Substitutions in a nanobody directed at a Bola-like protein

Target, Bola-like protein from Saccharomycetales: MWKIAIRRYTTLGLDPAEKHIYDKLQKALDPKSLFVKDVSGGCGSMYAINIESKAFNGINVVKQHRLVNSILKDEISKWHGLQLVTKPVKD

Starting nanobody (VHH) binder, numbered sequentially along the chain: QVQLVESGGGLVQPGGRLRLSCAASGFTSNIIRMQWYRQSPGTERELVAAITPAVGFTDYGDSVKGRFTISRDNAKTTVYLEMNSLKPEDTATYYCSAIRRGVDYWGRGTQVTVSS

Predicted complex (target, then binder):
Amino acid sequence: MWKIAIRRYTTLGLDPAEKHIYDKLQKALDPKSLFVKDVSGGCGSMYAINIESKAFNGINVVKQHRLVNSILKDEISKWHGLQLVTKPVKD
Amino acid sequence: QVQLVESGGGLVQPGGRLRLSCAASGFTSNIIRMQWYRQSPGTERELVAAITPAVGFTDYGDSVKGRFTISRDNAKTTVYLEMNSLKPEDTATYYCSAIRRGVDYWGRGTQVTVSS
């Protein structure tokens, strides 16, 4: 019971919508670090995303955000807000 | 064995055009970015163009925007850099690069010289 609860918490720490976003970004950008959180109280309408990826190296922050927006185009079109932090991977 | 091989470089007059090719081999899926960099002697490498295969998102350095186009073939084994309205300032060694599983892969480069 206890180990099952711990495993469920770590693998199900994301709700299905958060997991969808997480998996999509993982596949597209293979990030070094990735955080996805519904910040609308469970409504699925506002997200916080922090992402660190080599795909951002050599491009400015506006373009980094445009890349993420292009990947999540269909999802973001349904949201009321996005708190986005992107970070290149140093060396 | 992962390899990137550039071709299509050469000598061209100002205002001319060239098409660079980058043949990729030994790659499976999971390439997250393919890109062109350039470097002149005594300078640091400069990003010229990048493409994100998952969505076809492209990006360009400010000095080449509107003149250069990055693309991939339908089989996704070759990336191209179409270079138009070339200037002497575009003279450099051009390198193809790919990012897969957190690893940067680089070709050996091809020389582009723009001179009258």

All structures and binding effects described here were predicted by computation, and none was measured.

1. The binder bearing T52->A/F57->D/D104->R was predicted to engage the target far less tightly than the starting design, which was the first incumbent. In that design, CDR2 residues T52 and F57 both lay against target L67, F57 also touched target R66, and D104 in CDR3 formed a salt bridge with target K54. The variant could not be placed reliably on the target. Removing nonpolar surface from beside a leucine and bringing a positive charge toward a lysine were both plausible liabilities, but their effects could not be separated. The starting design was retained.

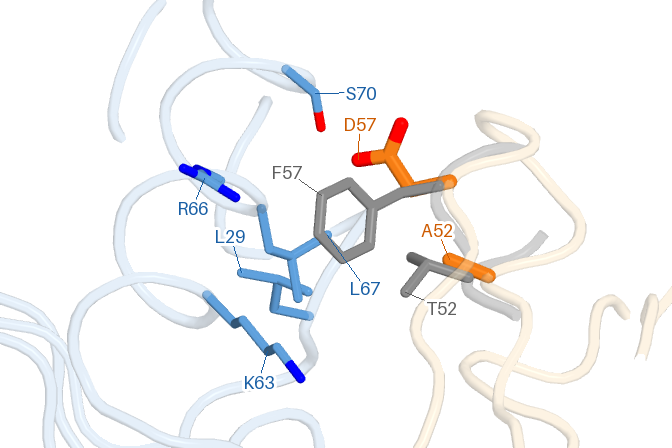
F57->D and T52->A, laid onto the earlier design's pose near target R66 and L67, with old side chains in gray, new ones in orange and target residues in blue. Here and below, any dashes link polar atoms that lie close in one sampled model; the text goes by what most predictions agree on, which may be fewer bonds.

2. Relative to the incumbent, the binder carrying G56->D showed a predicted gain in affinity. Neither glycine nor aspartate at this CDR2 position made a lasting contact with the target, so the contacts did not explain the gain. Aspartate may have restricted the flexibility of the loop or complemented the basic residues of the target from a distance. G56->D was carried forward.

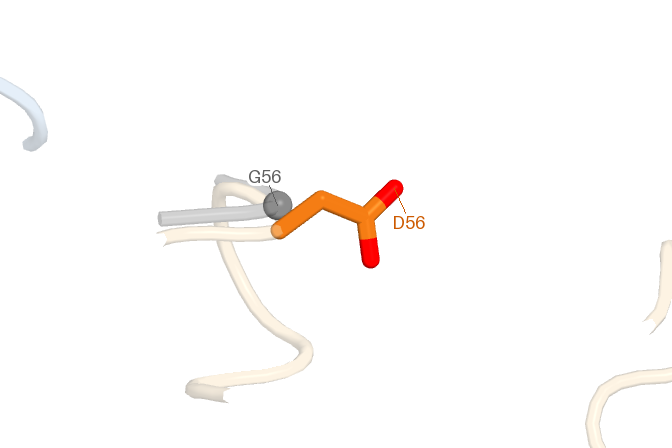
G56->D, with no target residue near enough to be drawn.

3. V103->D was likely a setback for predicted binding. V103, in CDR3, had only grazed target K54, and the aspartate variant yielded no dependable bound model. An acid near a lysine might have seemed attractive, and so marginal an original contact did little to account for the loss. One possibility was that a nonpolar, branched side chain helped to hold CDR3 in shape. The incumbent was kept.

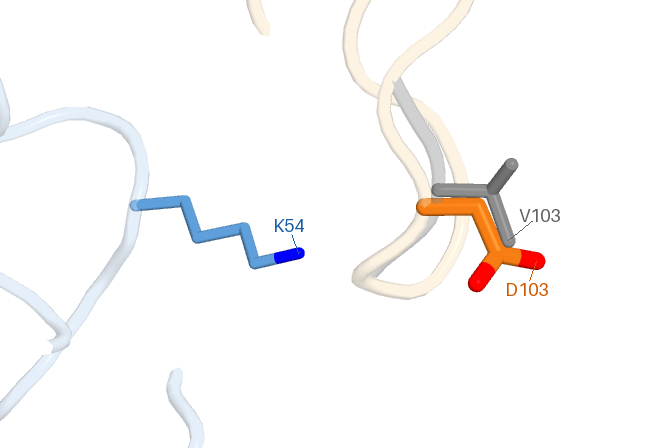
V103->D beside target K54.

4. The net result of F57->W was essentially unchanged predicted binding. In CDR2, phenylalanine had rested against R66 and L67 in a target helix. Tryptophan preserved the contact with L67 but met target I59 and K63 in place of R66. The site thus appeared to accept a larger, mostly nonpolar ring, which exchanged partners without any net benefit. F57 was retained.

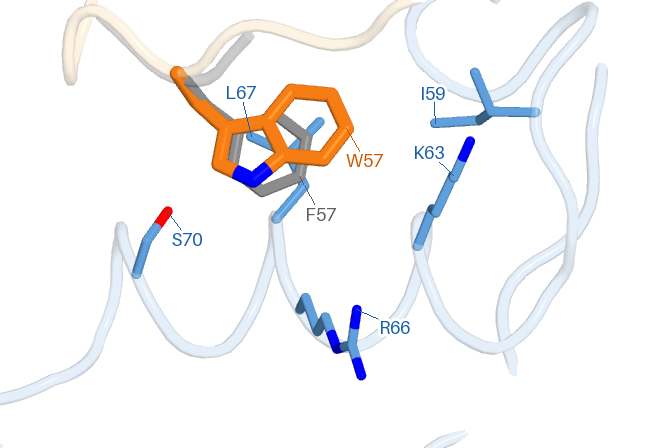
F57->W among target I59, K63, R66 and L67.

5. Under G102->Q, the modelled interface became neither stronger nor weaker. G102, in CDR3, had made a hydrogen bond to target K54 through its own backbone. Glutamine kept that bond and added hydrogen bonds to target S53 and to the backbone of target L29, D30 and K54, while lying against P31 and K54. The richer network brought no predicted advantage, perhaps because ordering a flexible polar side chain and stripping it of water cost about as much as the new bonds returned. Glycine stayed.

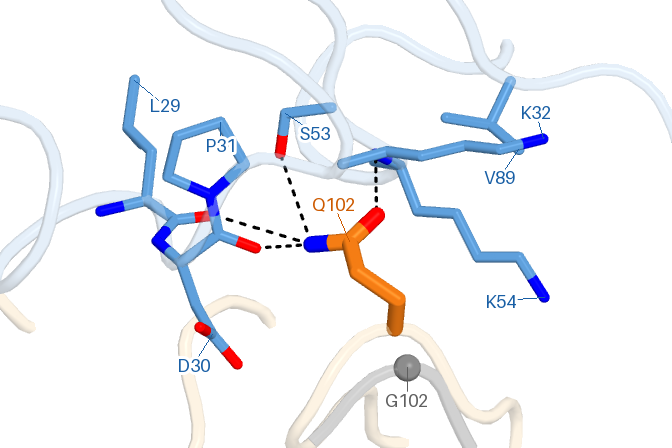
G102->Q with target L29, D30, P31, S53 and K54.

6. The binder bearing G102->E was expected to engage the target less tightly than the incumbent. The backbone hydrogen bond from G102 to target K54 could no longer be assessed, because the position of the variant on the target was uncertain. The comparison with glutamine, which is nearly the same size, pointed to charge. A carboxylate cannot donate hydrogen bonds to backbone carbonyls as an amide can, and it may also have been repelled by target D30. The substitution was dropped.

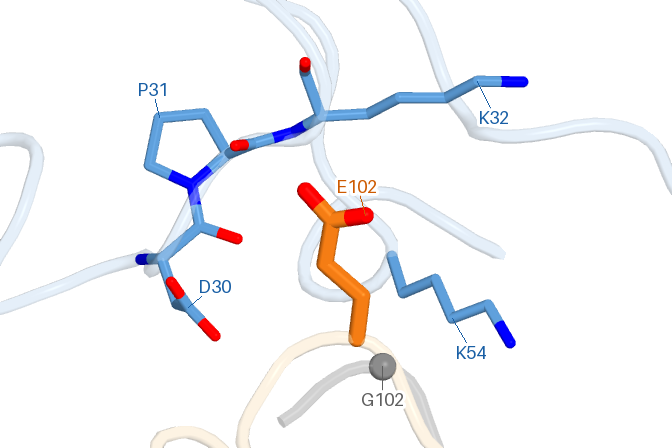
G102->E near target D30, P31, K32 and K54.

7. Compared with the incumbent, the binder carrying F57->Y showed a loss of predicted affinity. Phenylalanine had covered target R66 and L67, whereas no trustworthy complex emerged with tyrosine. Since the larger tryptophan had been tolerated, bulk alone was an unlikely cause. The hydroxyl at the tip of the ring may have pointed where it had neither room nor a hydrogen-bonding partner. F57 was again retained.

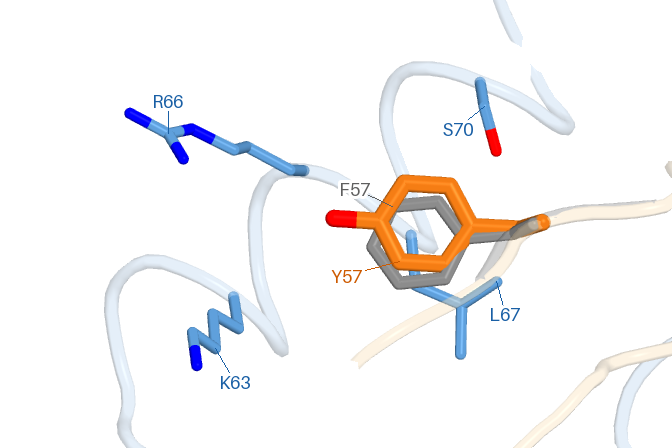
F57->Y next to target K63, R66, L67 and S70.

8. I32->V/T52->S/D104->E was likely a major setback for modelled binding. In the incumbent, I32 in CDR1 contacted target L29, D30 and A55, and T52 touched target L67. D104 paired with target K54 but also lay near the like-charged target D91. No binding mode could be established for the variant. Each substitution was conservative, yet two trimmed carbon from contacting side chains and the third lengthened an acid that sat close to opposite and like charges. The loss could not be assigned to any one of them, and none was kept.

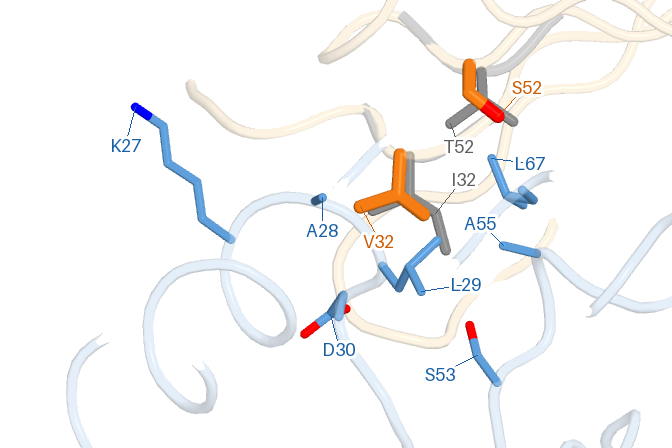
I32->V and T52->S, with target residues including L29, D30, A55 and L67.

9. The overall result of T52->Y was greatly improved predicted binding. Threonine had touched only target L67. Tyrosine maintained that contact, extended to target A55 and formed a hydrogen bond with the A55 backbone. Its ring probably filled space that threonine had left open while delivering the hydroxyl to a suitable partner. Elsewhere, the backbone of binder framework residue Y60 gained a hydrogen bond to target K63, and binder K65 no longer sat close to that like-charged lysine. Binder R33 gave up its packing contact with A55. This variant, containing T52->Y/G56->D, became the incumbent.

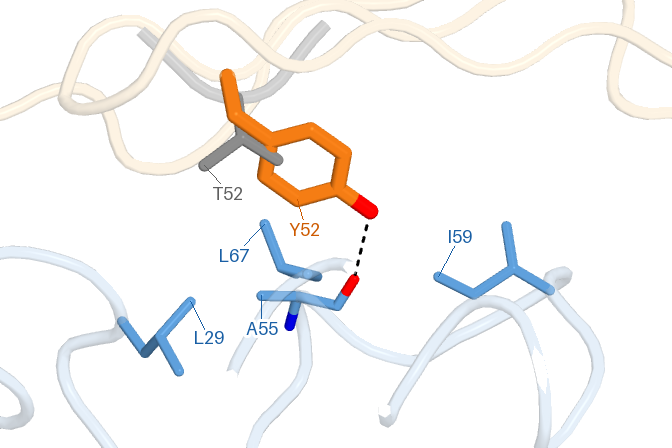
T52->Y among target L29, A55, I59 and L67.

10. Under Y52->K, the predicted interface became much weaker. Tyrosine had spanned target A55 and L67 and bonded to the A55 backbone, and with lysine the bound arrangement was left unresolved. Lysine is long and can donate hydrogen bonds, but it lacks a flat ring and would presumably have brought an unpaired charge into largely nonpolar surroundings. Y52 was retained.

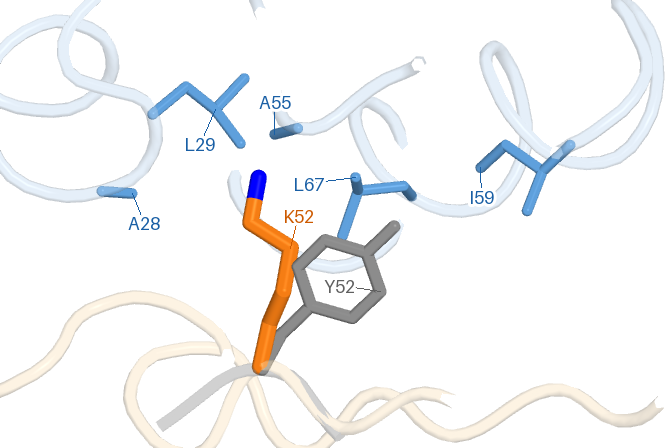
Y52->K, overlaid on the earlier design's pose, with target A28, L29, A55, I59 and L67.

11. The binder bearing A54->L/R101->K/D104->T was predicted to engage the target more tightly than the incumbent. In CDR2, A54 had reached only target A28, whereas leucine lay against both K27 and A28. In CDR3, the backbone hydrogen bond from R101 to target D30 gave way to a glancing contact by K101. T104 only brushed target K54, so the salt bridge was lost, as was the proximity of like charges with target D91. Broader nonpolar contact and relief of repulsion were both possible sources of the gain, but no substitution was tested alone. All three were carried forward.

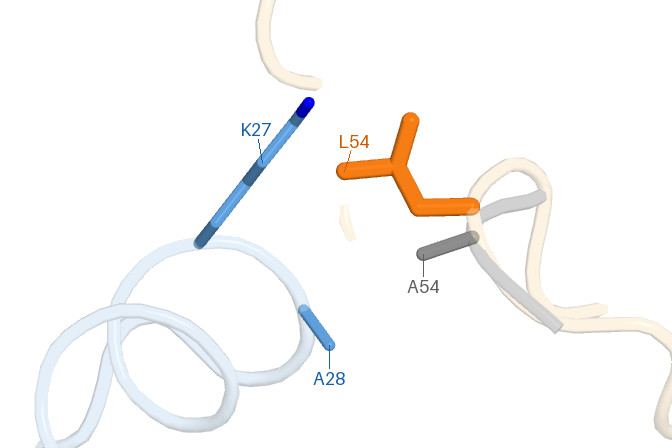
A54->L beside target K27 and A28.

12. Relative to the new incumbent, the binder carrying L54->W showed no appreciable change in computed affinity. Tryptophan contacted the same target residues as leucine, K27 and A28. This CDR2 position evidently had room for a larger side chain, but the extra ring surface found no new partner and may have remained largely exposed to solvent. L54 was kept.

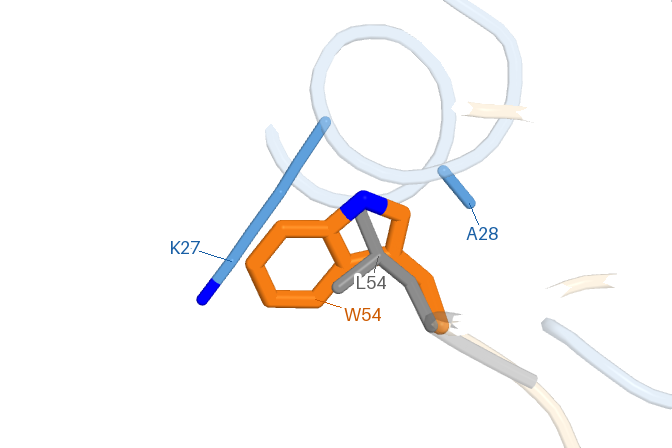
L54->W beside target K27 and A28.

13. I32->F/I99->W/G102->Y was likely a severe setback for predicted binding. I32 had nestled against target A28, L29 and D30, whereas phenylalanine held no persistent contact. In CDR3, tryptophan kept the contact of I99 with target K54 and added A55, but Y102 only skimmed target D30 and K54, with which the glycine backbone had formed hydrogen bonds. Binder T104 gained a hydrogen bond to K54, and binder L54 lost touch with target K27. Together, the aromatic rings may have crowded the loops away from their close fit, although the share of each was unknown. The incumbent stood.

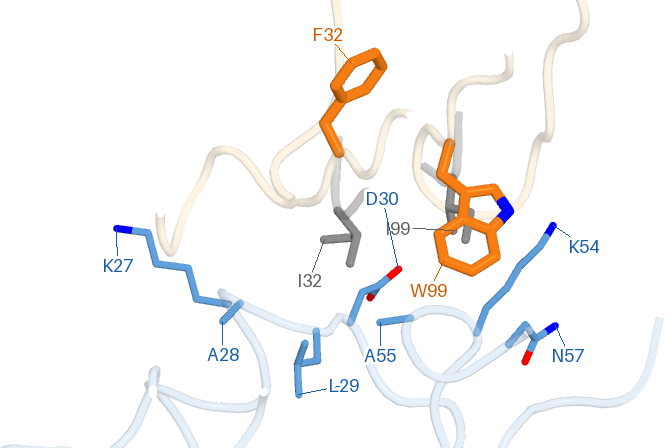
I32->F and I99->W, with target residues including A28, L29, D30, K54 and A55.

14. The net result of I32->V/Y52->T/K101->R was much poorer predicted binding. Valine preserved the contacts of I32 with target A28, L29 and D30, and R101 recovered its backbone hydrogen bond to D30. Threonine at binder position 52 still touched target L67 but lost both the packing and the hydrogen bond with A55. Binder R33 again leaned on A55, while binder L54 parted from target K27. Given the large effect of T52->Y alone in variant 9, its reversal was the most probable cause, although the other substitutions may have contributed. None was adopted.

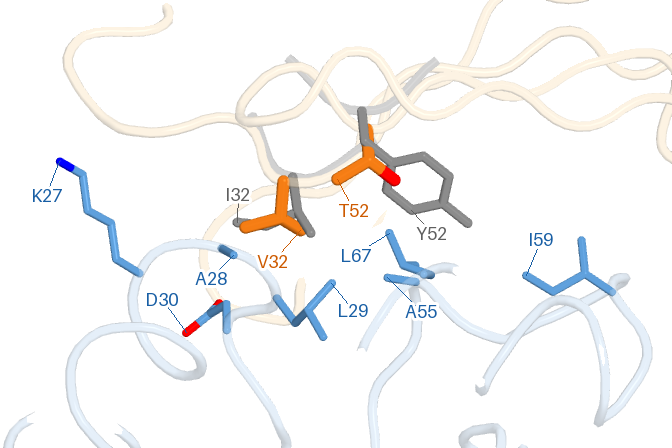
I32->V and Y52->T, with target residues including A28, L29, D30, A55 and L67.

15. Under V103->I, the modelled interface remained about as strong as before. Isoleucine, like valine, made only a fleeting contact with target K54. Taken with the loss seen for aspartate, this was consistent with a CDR3 position that suited a branched, nonpolar residue while contributing little directly to the interface. V103 was retained.

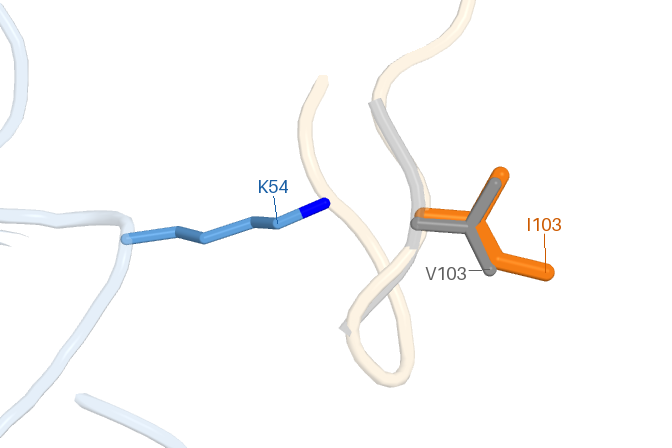
V103->I beside target K54.

16. The binder bearing I99->K was expected to engage the target far less tightly than the incumbent. Isoleucine had rested against target K54. Lysine kept that contact and formed a salt bridge with target D30, but the backbone hydrogen bond from binder G102 to K54 disappeared. The new ion pair apparently failed to compensate for disturbing CDR3 and placing a positive charge beside a target lysine. I99 was kept.

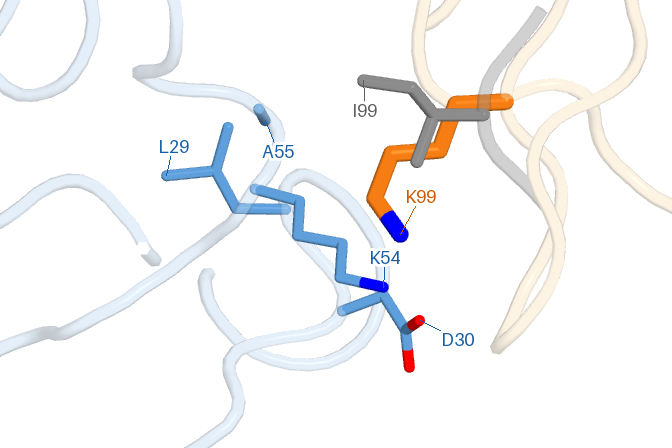
I99->K near target L29, D30, K54 and A55.

The best design overall was variant 11, which differed from the start by T52->Y/A54->L/G56->D/R101->K/D104->T. It was predicted to bind far better than the starting design, and its interface was modelled with confidence.

Final sequence: QVQLVESGGGLVQPGGRLRLSCAASGFTSNIIRMQWYRQSPGTERELVAAIYPLVDFTDYGDSVKGRFTISRDNAKTTVYLEMNSLKPEDTATYYCSAIRKGVTYWGRGTQVTVSS

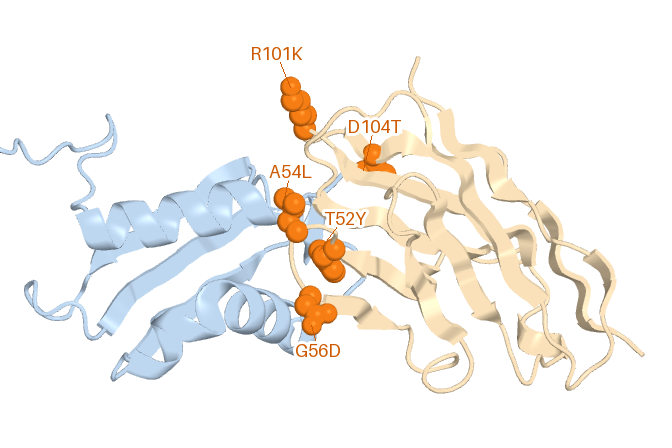
The whole final complex, with the target in pale blue, the binder in pale orange and the side chains that differ from the start as orange spheres.

The predictions favored a binder that covered the target's helical surface with nonpolar and aromatic CDR2 side chains. The clearest preference was for tyrosine at binder position 52, spanning target A55 and L67 and bonding to the A55 backbone. Phenylalanine or tryptophan suited position 57, against target L67, and leucine or tryptophan suited position 54, against target K27 and A28. Aspartate was favored over glycine at position 56 despite making no steady contact. In the final model, binder V55 also met target S70 and I71, I32 met A28 through D30, L47 met G58, and I99 met K54. Polar anchors came from binder R33 to the backbone of target A55 and N57, from the G102 backbone to target D30 and K54, and from D59, D62 and the Y60 backbone to target K63.

The predictions disfavored lysine at binder positions 52 and 99, tyrosine at 57, glutamate at 102 and aspartate at 103. Combinations that shortened residue 52, or that introduced aromatic rings at 32, 99 and 102 together, also fared poorly. Additional hydrogen bonds or salt bridges did not in themselves improve predicted binding, and the models favored preserving close nonpolar contact and the backbone hydrogen bonds of G102.